A surface that mixes carboxylates, lysines and small hydrophobic patches is awkward to bind, because each charge taken out of water needs a new partner. Here an antibody Fv faces such a site on the transport-associated protein from Haliscomenobacter. All structures and binding effects below are computed, not measured.

Target sequence: MISDEVLQPIEIQKKDIELALAGNESLDTNDIEVIVSGSNVKLVGQVNTWLQREEAGRIASNAAGVKSLDNELMVTFNEEYVY

Starting Fv: VH: QVQLQQSGADLVRPGASVKLSCTASGFKIKYTYMHWVKQRPEQGLEWIGRIRPVLGEIKYAPKFQDKATLTADTSSNTAYLQLSSLTSEDTAVYYCGRGKSISSWGQGTTLTVSS VL: DIVMTQSQKLMSTSVGDRVSITCKASQIVDDYLAWYQQKPGQSPKPLIYLASIRFTGVPDRFTGSGSGTDFTLTINNVQSDDLADYFCLQYYDTPLTFGAGTKLELK

The two are predicted to dock like this:
């Protein structure tokens, strides 16, 4: 058991999550907002596919200090993209 | 195929109001920031404000707080910029834009205010 | 308001050259800095966000660097199609503010 009084908690760095998301070629991160609250991360915004939603969640949850993820990304669909 | 289609050029008289529109396709404006930007040759690009419809959040640049009103109609996927008490200083090209960094821009709407 | 200063208003170059366009913020903006290209009669075209990340479809000869207050857009192997105005934007804090622009022209 590690005492919290002895160790600096790992603080989530919003920018690190944003950079990790931007490094994934399948994601367009301009519609994804990362909200950090303590050890929790919330993703809000929109993506085009369920795979993109899951991949964004995986990337965010793997970041240092993240203990929980609230993935509120909407998978949006416009008929102009359906072929 | 993200696209922002803006309303056409407009010629208005001083003292009037105008409402410019920006209709989005390829994404839902409800879940993103929608920005408005003014451009004049000598003044460059000036950020007017942004709206985030899902949160009901609107922010204005101080210069535009008494000039501009931003609204959004999520059912028609259309953002609006209303400009009031028009003067010659409001003659400009107005752009809408989307995203945290403005990642997509409309084609621009030329507004001319003349007597 | 955060003031964005592009100290060079006009830069002359030749096809094939490497040019660097700078942008300085009056306060720390971390990495929340974007770059745009604009040609006459057109809307701005996005190039870079988060100081160094290219928007989709932007050629890799465009690179962004810097953090905090000092930022650089570098264009390697300049093409005639790159002759345009270039603007930075900080989106760290509202109001969002643009640099006045740097015009790139052919020698």
């Amino acid at each position: 058991m590690i005492s919290d009084e002895v160790l600096q908690p790992i603080e989530i760095q919003k920018k690190d999550i944003e950079l990790a998301l931007a490094g994934n070629e399948s994601l367009d991160t301009n519609d994804i907002e990362v909200i950090v609250s303590g050890s929790n991360v919330k993703l809000v915004g929109q993506v085009n596919t369920w795979l993109q939603r899951e991949e964004a969640g995986r990337i965010a949850s793997n970041a240092a200090g993240v203990k929980s993820l609230d993935n509120e990304l909407m998978v949006t669909f416009n008929e102009e993209y359906v072929y | 195929q993200v696209q922002l289609q803006q309303s056409g050029a407009d010629l208005v008289r001083p003292g009037a109001s105008v409402k410019l529109s920006c209709t989005a396709s390829g994404f839902k404006i409800k879940y993103t920031y929608m920005h408005w930007v003014k451009q004049r040759p000598e003044q460059g690009l000036e950020w007017i404000g942004r709206i985030r419809p899902v949160l009901g959040e609107i922010k204005y640049a101080p210069k535009f707080q008494d000039k501009a009103t931003l609204t959004a109609d999520t059912s028609s996927n259309t953002a609006y910029l209303q400009l009031s008490s028009l003067t010659s200083e409001d003659t400009a090209v107005y752009y809408c834009g989307r995203g945290k960094s403005i990642s997509s821009w409309g084609q621009g709407t030329t507004l001319t205010v003349s007597s | 308001d955060i003031v964005m200063t592009q100290s060079q208003k006009l830069m002359s170059t030749s096809v094939g050259d490497r040019v660097s366009i700078t942008c300085k913020a009056s306060q720390i903006v971390d990495d929340y800095l974007a770059w745009y290209q604009q040609k006459p009669g057109q809307s701005p075209k996005p190039l870079i966000y988060l100081a160094s990340i290219r928007f989709t479809g932007v050629p890799d000869r465009f690179t962004g660097s810097g953090s905090g207050t000092d930022f650089t857009l570098t264009i390697n192997n300049v093409q005639s199609d790159d002759l345009a105005d270039y603007f930075c934007l900080q989106y760290y804090d509202t109001p969002l503010t643009f640099g006045a622009g740097t015009k790139l022209e052919l020698k």

H: and L: mark the antibody's heavy and light chains, each numbered sequentially; unprefixed residues belong to the target. Every design derives from the best so far, called the parent sequence.

With methionine in place of H:Tyr31 and lysine in place of H:Tyr33, both in CDR-H1, predicted binding is on par with that of the parent sequence, which stays. Methionine still covers Gly45, Gln46 and Met74, but misses Thr76. Lysine turns a hydrogen bond to Glu33 into a salt bridge while H:Arg52 loses its own, perhaps an even trade.

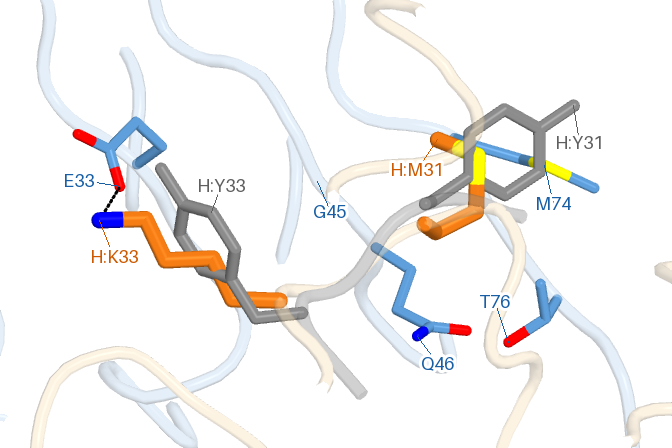
Methionine at H:31 and lysine at H:33 near Glu33, Gln46 and Met74, with old side chains gray, new ones orange and target residues blue. In every panel, a dashed line is a polar contact in that particular model; the discussion ignores those that don't recur across predictions.

If histidine goes in place of L:Asp31 (CDR-L1) and valine in place of L:Ile53 (CDR-L2), the parent sequence is predicted to be outperformed. Histidine exchanges a salt bridge with Lys15 for a hydrogen bond to Glu18, and the shorter valine keeps Ala22 but leaves Leu19. These contacts do not clearly explain the gain. Both substitutions are carried forward.

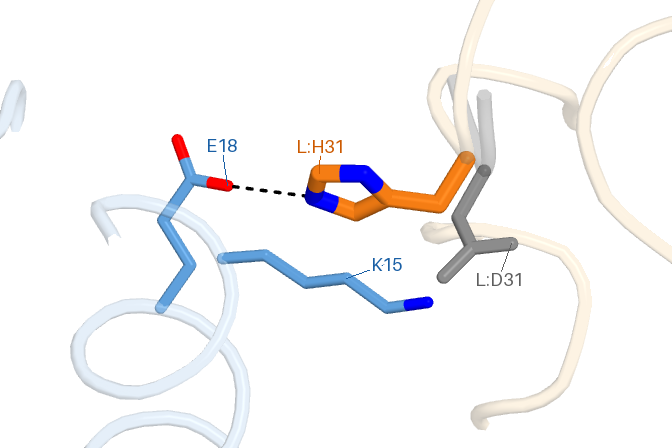
Histidine in place of L:Asp31, beside Lys15 and Glu18.

Threonine in place of H:Phe27 (CDR-H1), with leucine in place of H:Ser103 (CDR-H3), is modelled as affinity-neutral and is not kept. Where phenylalanine grazed Gln46, threonine hydrogen-bonds to it and to Asp31. Leucine rests against Asn30 as serine did, but H:Lys100 loses its backbone hydrogen bond there, possibly cancelling the benefit.

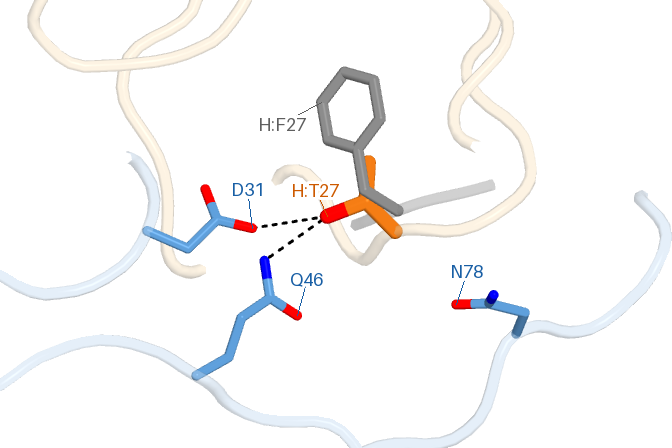
Threonine in place of H:Phe27, near Asp31, Gln46 and Asn78.

Consider asparagine in place of H:Arg52 (CDR-H2) and glutamine in place of H:Ser101 (CDR-H3): predicted binding stays put, as does the parent sequence. Arginine's salt bridge to Glu33 disappears, suggesting it is dispensable. Glutamine loses serine's hydrogen bonds to Asn30, though a new one from H:Ser103 may compensate.

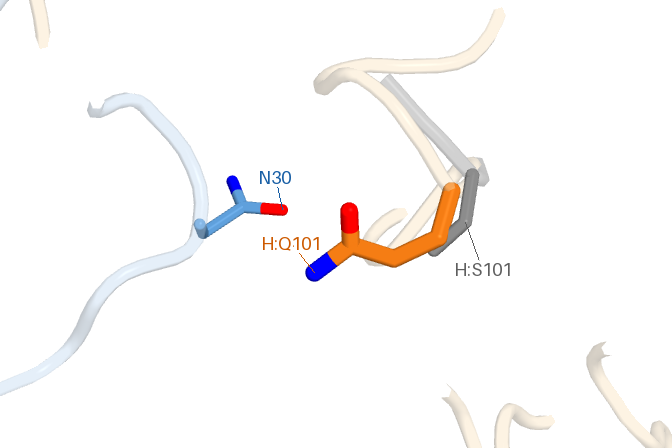
Glutamine in place of H:Ser101, beside Asn30.

With leucine in place of H:Ser101 and tryptophan in place of L:Val53, computed binding is far worse. The complex cannot be modelled reliably, so the new contacts are unknown. Leucine lacks a hydroxyl for Asn30, and tryptophan may crowd the helix at Ala22; either could be responsible.

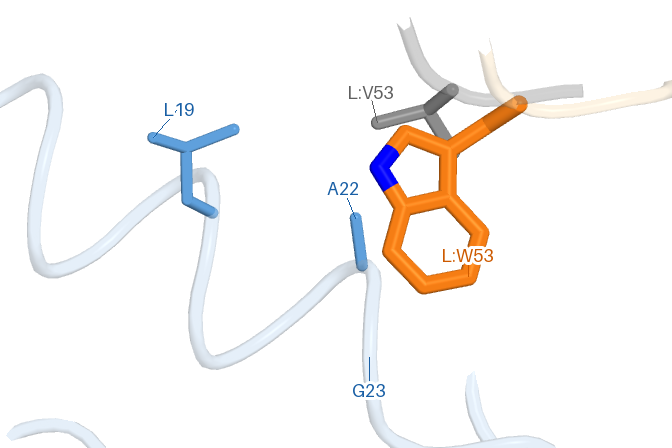
Tryptophan in place of L:Val53, near Leu19, Ala22 and Gly23.

If the Fv takes serine in place of H:Tyr31, lysine in place of H:Arg98 (CDR-H3), alanine in place of H:Ser101 and lysine in place of L:Leu50 (CDR-L2), the parent sequence is expected to remain much the better binder. No trustworthy structure emerges. The substitutions jointly endanger tyrosine's cover of Met74, arginine's salt bridges to Asp28 and Asp31, serine's bond to Asn30 and leucine's contact with Leu19.

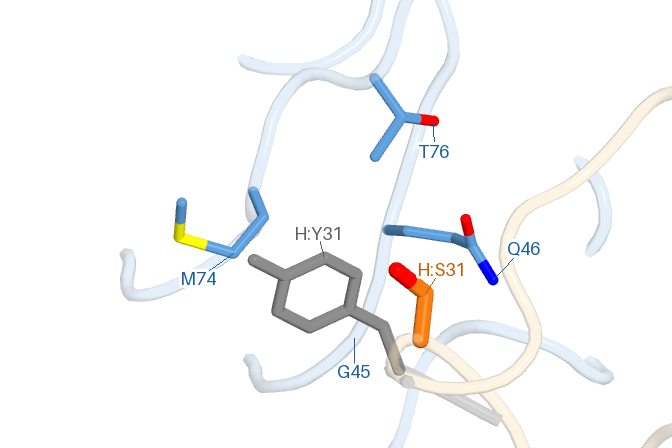
Serine in place of H:Tyr31, laid onto the parent sequence's pose near Gln46, Met74 and Thr76.

Histidine in place of H:Arg52, with aspartate back in place of L:His31, is predicted to enhance affinity. Aspartate regains the Lys15 salt bridge at the cost of the hydrogen bond to Glu18. H:His52 gives up Glu33 and finds no lasting partner, while nearby H:Leu55 settles against Val44. That hydrophobic contact may help, although neither substitution is isolated. This design becomes the parent sequence.

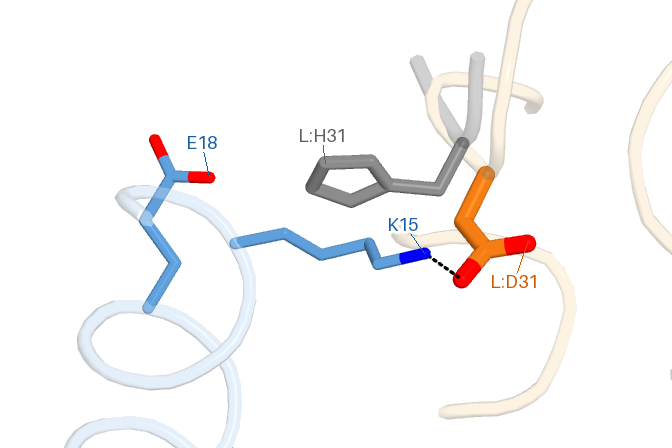
Aspartate in place of L:His31, beside Lys15 and Glu18.

Take leucine in place of H:Ile58 (CDR-H2) and, in CDR-L3, arginine in place of L:Tyr91, aspartate in place of L:Tyr92 and asparagine in place of L:Leu96: predicted binding goes up. None of the old residues steadily engaged the target, and of the new ones only arginine does, pairing with Glu18. H:Lys100 also gains a salt bridge to Glu33, while contacts around Asn30 rearrange. Better charge pairing is a plausible cause, but credit belongs to the whole set, which is carried forward.

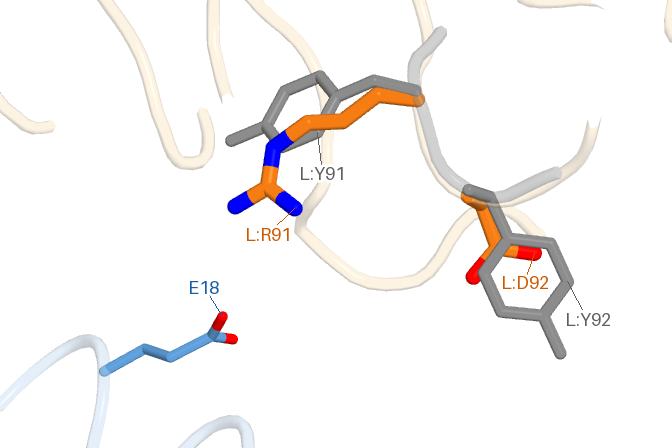
Arginine at L:91 and aspartate at L:92, shown with Glu18.

With histidine in place of H:Tyr33 and glutamine in place of L:Tyr32 (CDR-L1), modelled binding is far poorer than that of the parent sequence. Position H:33 only brushes Glu33 either way. Glutamine, however, loses tyrosine's hydrogen bond and close fit with Glu18, and the salt bridges to Lys15 and Glu33 vanish, making it the likelier culprit.

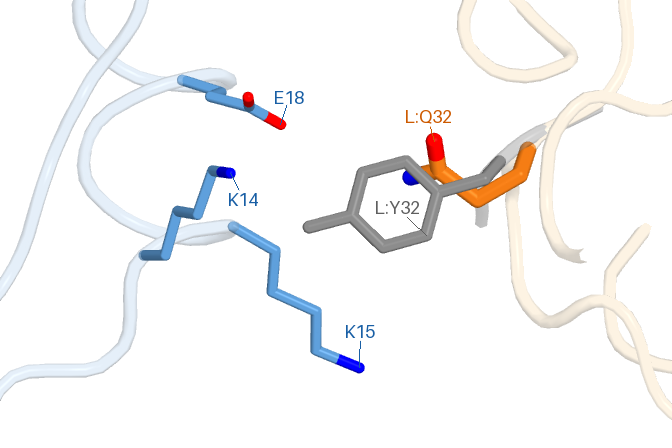
Glutamine in place of L:Tyr32, near Lys14, Lys15 and Glu18.

If glutamate goes in place of H:Lys100 (CDR-H3) and asparagine in place of L:Leu50, the parent sequence is predicted to bind far better than the result. The variant has no dependable placement. Lysine bridged Glu18 and Glu33 and bonded to the Ile32 backbone, so an acid here would probably be repelled. Asparagine also offers Leu19 less nonpolar surface.

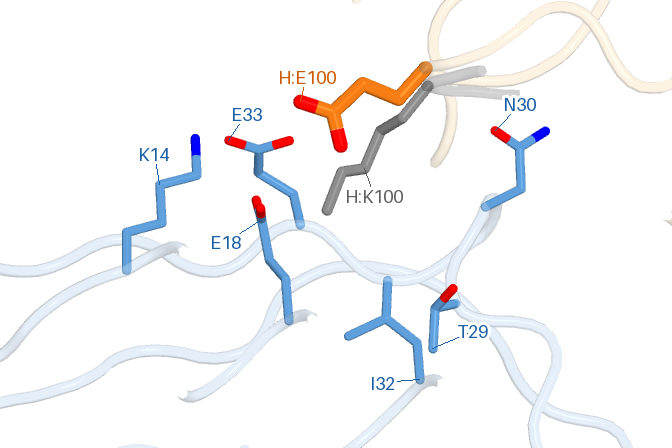
Glutamate in place of H:Lys100, among Glu18, Asn30, Ile32 and Glu33.

Isoleucine in place of H:Lys28, phenylalanine in place of H:Tyr31 and leucine in place of H:Thr32, all in CDR-H1, plus tyrosine in place of L:Asp31, sharply reduce computed affinity. The first two lose Thr76, leucine cannot keep threonine's hydrogen bond to the target's Asp31, and tyrosine forfeits the Lys15 salt bridge. New nonpolar contacts apparently fail to repay the lost polar ones.

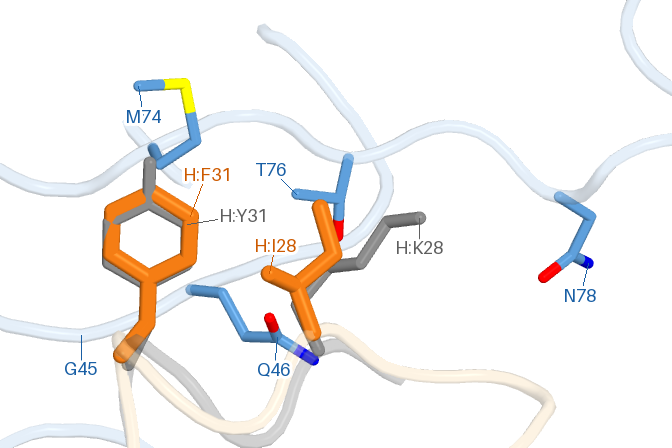
Phenylalanine at H:31 and isoleucine at H:28, near Gln46, Met74 and Thr76.

Consider tyrosine in place of H:Phe27 and leucine in place of H:Tyr31: predicted binding drops steeply. Position H:27 remains marginal, and leucine falls short of Thr76. Methionine missed Thr76 without an overall penalty, so other losses may matter more here: H:Thr32 releases Asp31, and H:Arg98 releases Asp28.

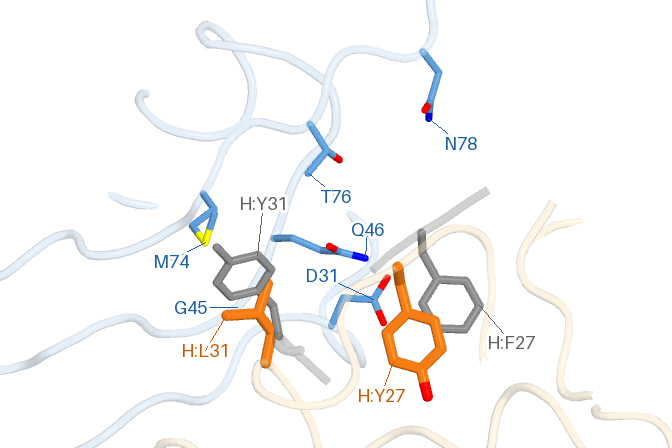
Leucine at H:31 and tyrosine at H:27, near Asp31, Gln46, Met74 and Thr76.

With tyrosine in place of L:Asp30 (CDR-L1) and leucine in place of L:Tyr32, expected binding is much weaker. The new tyrosine leans on Lys15, which aspartate hardly reached, but L:Asp31 loses its salt bridge there. Leucine abandons Glu18, suggesting that a ring elsewhere in the loop cannot stand in for L:Tyr32.

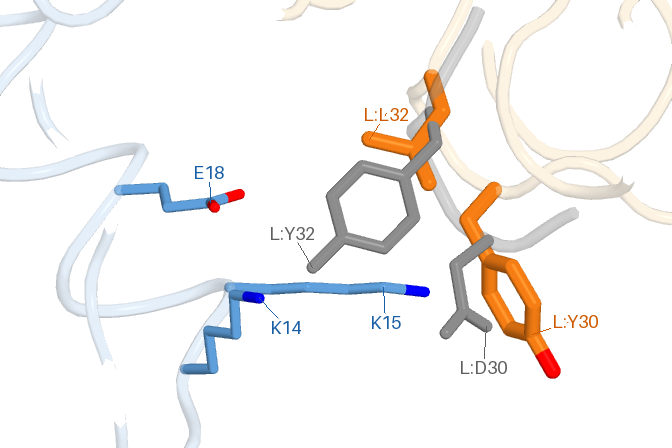
Leucine at L:32 and tyrosine at L:30, near Lys14, Lys15 and Glu18.

If threonine goes in place of H:Lys28, again with tyrosine in place of L:Asp30, the parent sequence remains the better predicted binder. Threonine preserves the backbone hydrogen bond to Gln46 but loses Thr76. Tyrosine again meets Lys15 as the neighbouring salt bridge breaks. The loss is smaller than in the previous design, perhaps because L:Tyr32 survives.

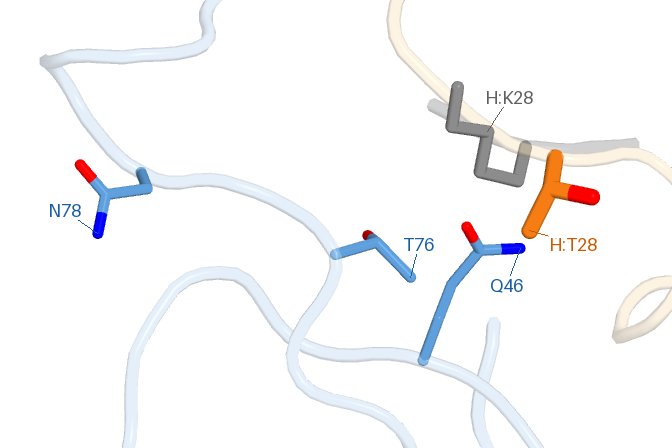
Threonine in place of H:Lys28, near Gln46, Thr76 and Asn78.

Arginine in place of H:Thr32, with asparagine in place of H:Leu55 (CDR-H2), is modelled as strongly affinity-reducing. Arginine converts the hydrogen bond with Asp31 into a salt bridge, yet H:Lys28 and H:Tyr31 leave Thr76, possibly displaced by its bulk. Asparagine loses leucine's hold on Val44. An added charge pair need not outweigh a poorer fit.

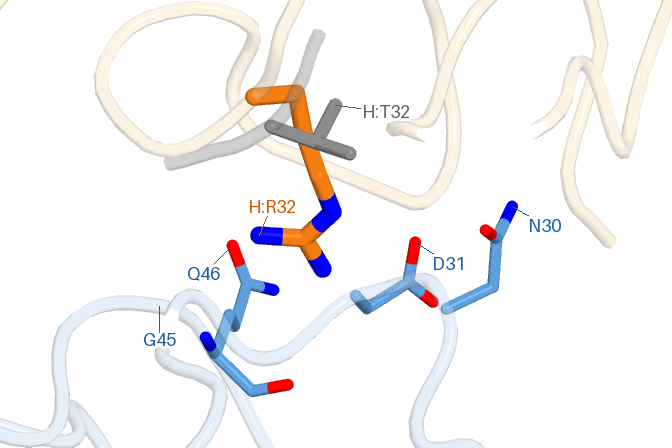
Arginine in place of H:Thr32, near Asn30, Asp31 and Gln46.

Take lysines in place of H:Phe27 and H:Tyr31, serine in place of L:Asp30 and phenylalanine in place of L:Tyr32: computed binding falls sharply. H:Lys27 pairs with Asp28 and Asp31, but seemingly competes with H:Arg98 and H:Thr32, which lose bonds there. H:Lys31 trades Gln46 and Thr76 for the Glu72 backbone, serine stays clear of the target, and phenylalanine touches Glu18 without hydrogen bonding.

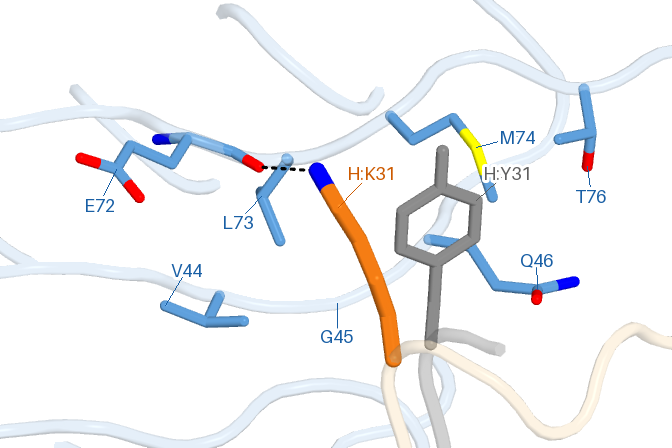
Lysine in place of H:Tyr31, near Gly45, Glu72, Met74 and Thr76.

With phenylalanines in place of H:Leu55 and L:Tyr32, predicted binding is far below that of the parent sequence. H:Phe55 meets Ile35 instead of Glu33 and Val44. L:Phe32 leaves Glu18 for Lys15, whose salt bridge breaks. The missing hydroxyl is a reasonable suspect, though the heavy-chain substitution may contribute.

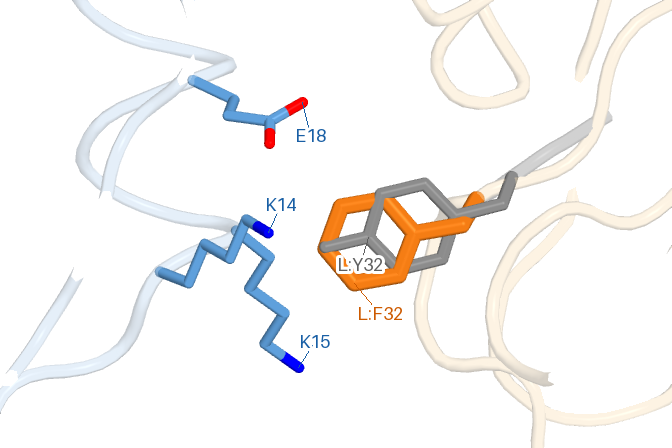
Phenylalanine in place of L:Tyr32, near Lys14, Lys15 and Glu18.

If asparagine goes in place of H:Ser103 and glutamate in place of L:Tyr32, the parent sequence is expected to bind much more strongly than the variant. Asparagine bonds to Asp28, where serine merely skimmed Asn30. Glutamate pairs with Lys15 but puts negative charge beside Glu18, tyrosine's former partner, and this repulsion may outweigh the gains.

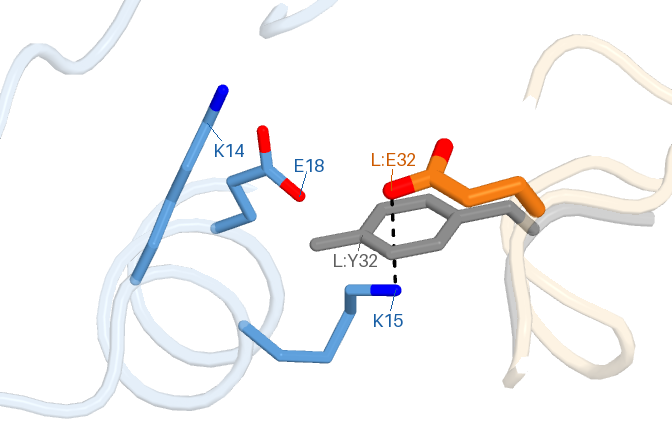
Glutamate in place of L:Tyr32, near Lys14, Lys15 and Glu18.

The best design overall is the eighth, carrying H:His52, H:Leu58, L:Val53, L:Arg91, L:Asp92 and L:Asn96. It is predicted to bind far better than the starting Fv, with moderate confidence in its modelled interface.

Its sequence: VH: QVQLQQSGADLVRPGASVKLSCTASGFKIKYTYMHWVKQRPEQGLEWIGRIHPVLGELKYAPKFQDKATLTADTSSNTAYLQLSSLTSEDTAVYYCGRGKSISSWGQGTTLTVSS VL: DIVMTQSQKLMSTSVGDRVSITCKASQIVDDYLAWYQQKPGQSPKPLIYLASVRFTGVPDRFTGSGSGTDFTLTINNVQSDDLADYFCLQRDDTPNTFGAGTKLELK

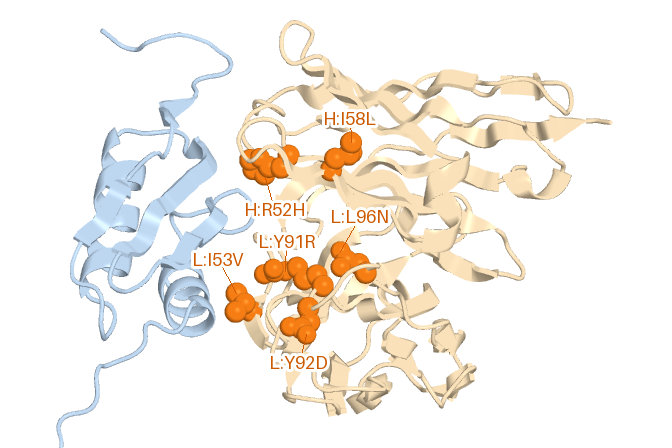
The whole final complex, with the target pale blue, the antibody pale orange and side chains differing from the start as orange spheres.

The predictions favor well-placed positive charges facing this target's acids: H:Arg98 at Asp28 and Asp31, H:Lys100 between Glu18 and Glu33, and L:Arg91 at Glu18. They favor a ring with a hydroxyl at L:32, an acid at L:31 for Lys15, and small polar residues at H:32 and H:101. Nonpolar contact comes from H:Tyr31 over Met74, the long H:Lys28 side chain at Thr76, H:Leu55 at Val44, and L:Leu50 and L:Val53 along the helix.

They disfavor acids near Glu18, added bulk at H:32 or L:53, and new salt bridges that displace existing contacts. Every design replacing L:Tyr32 is predicted to bind far worse. Because substitutions always come in groups here, each preference for a single position remains an inference.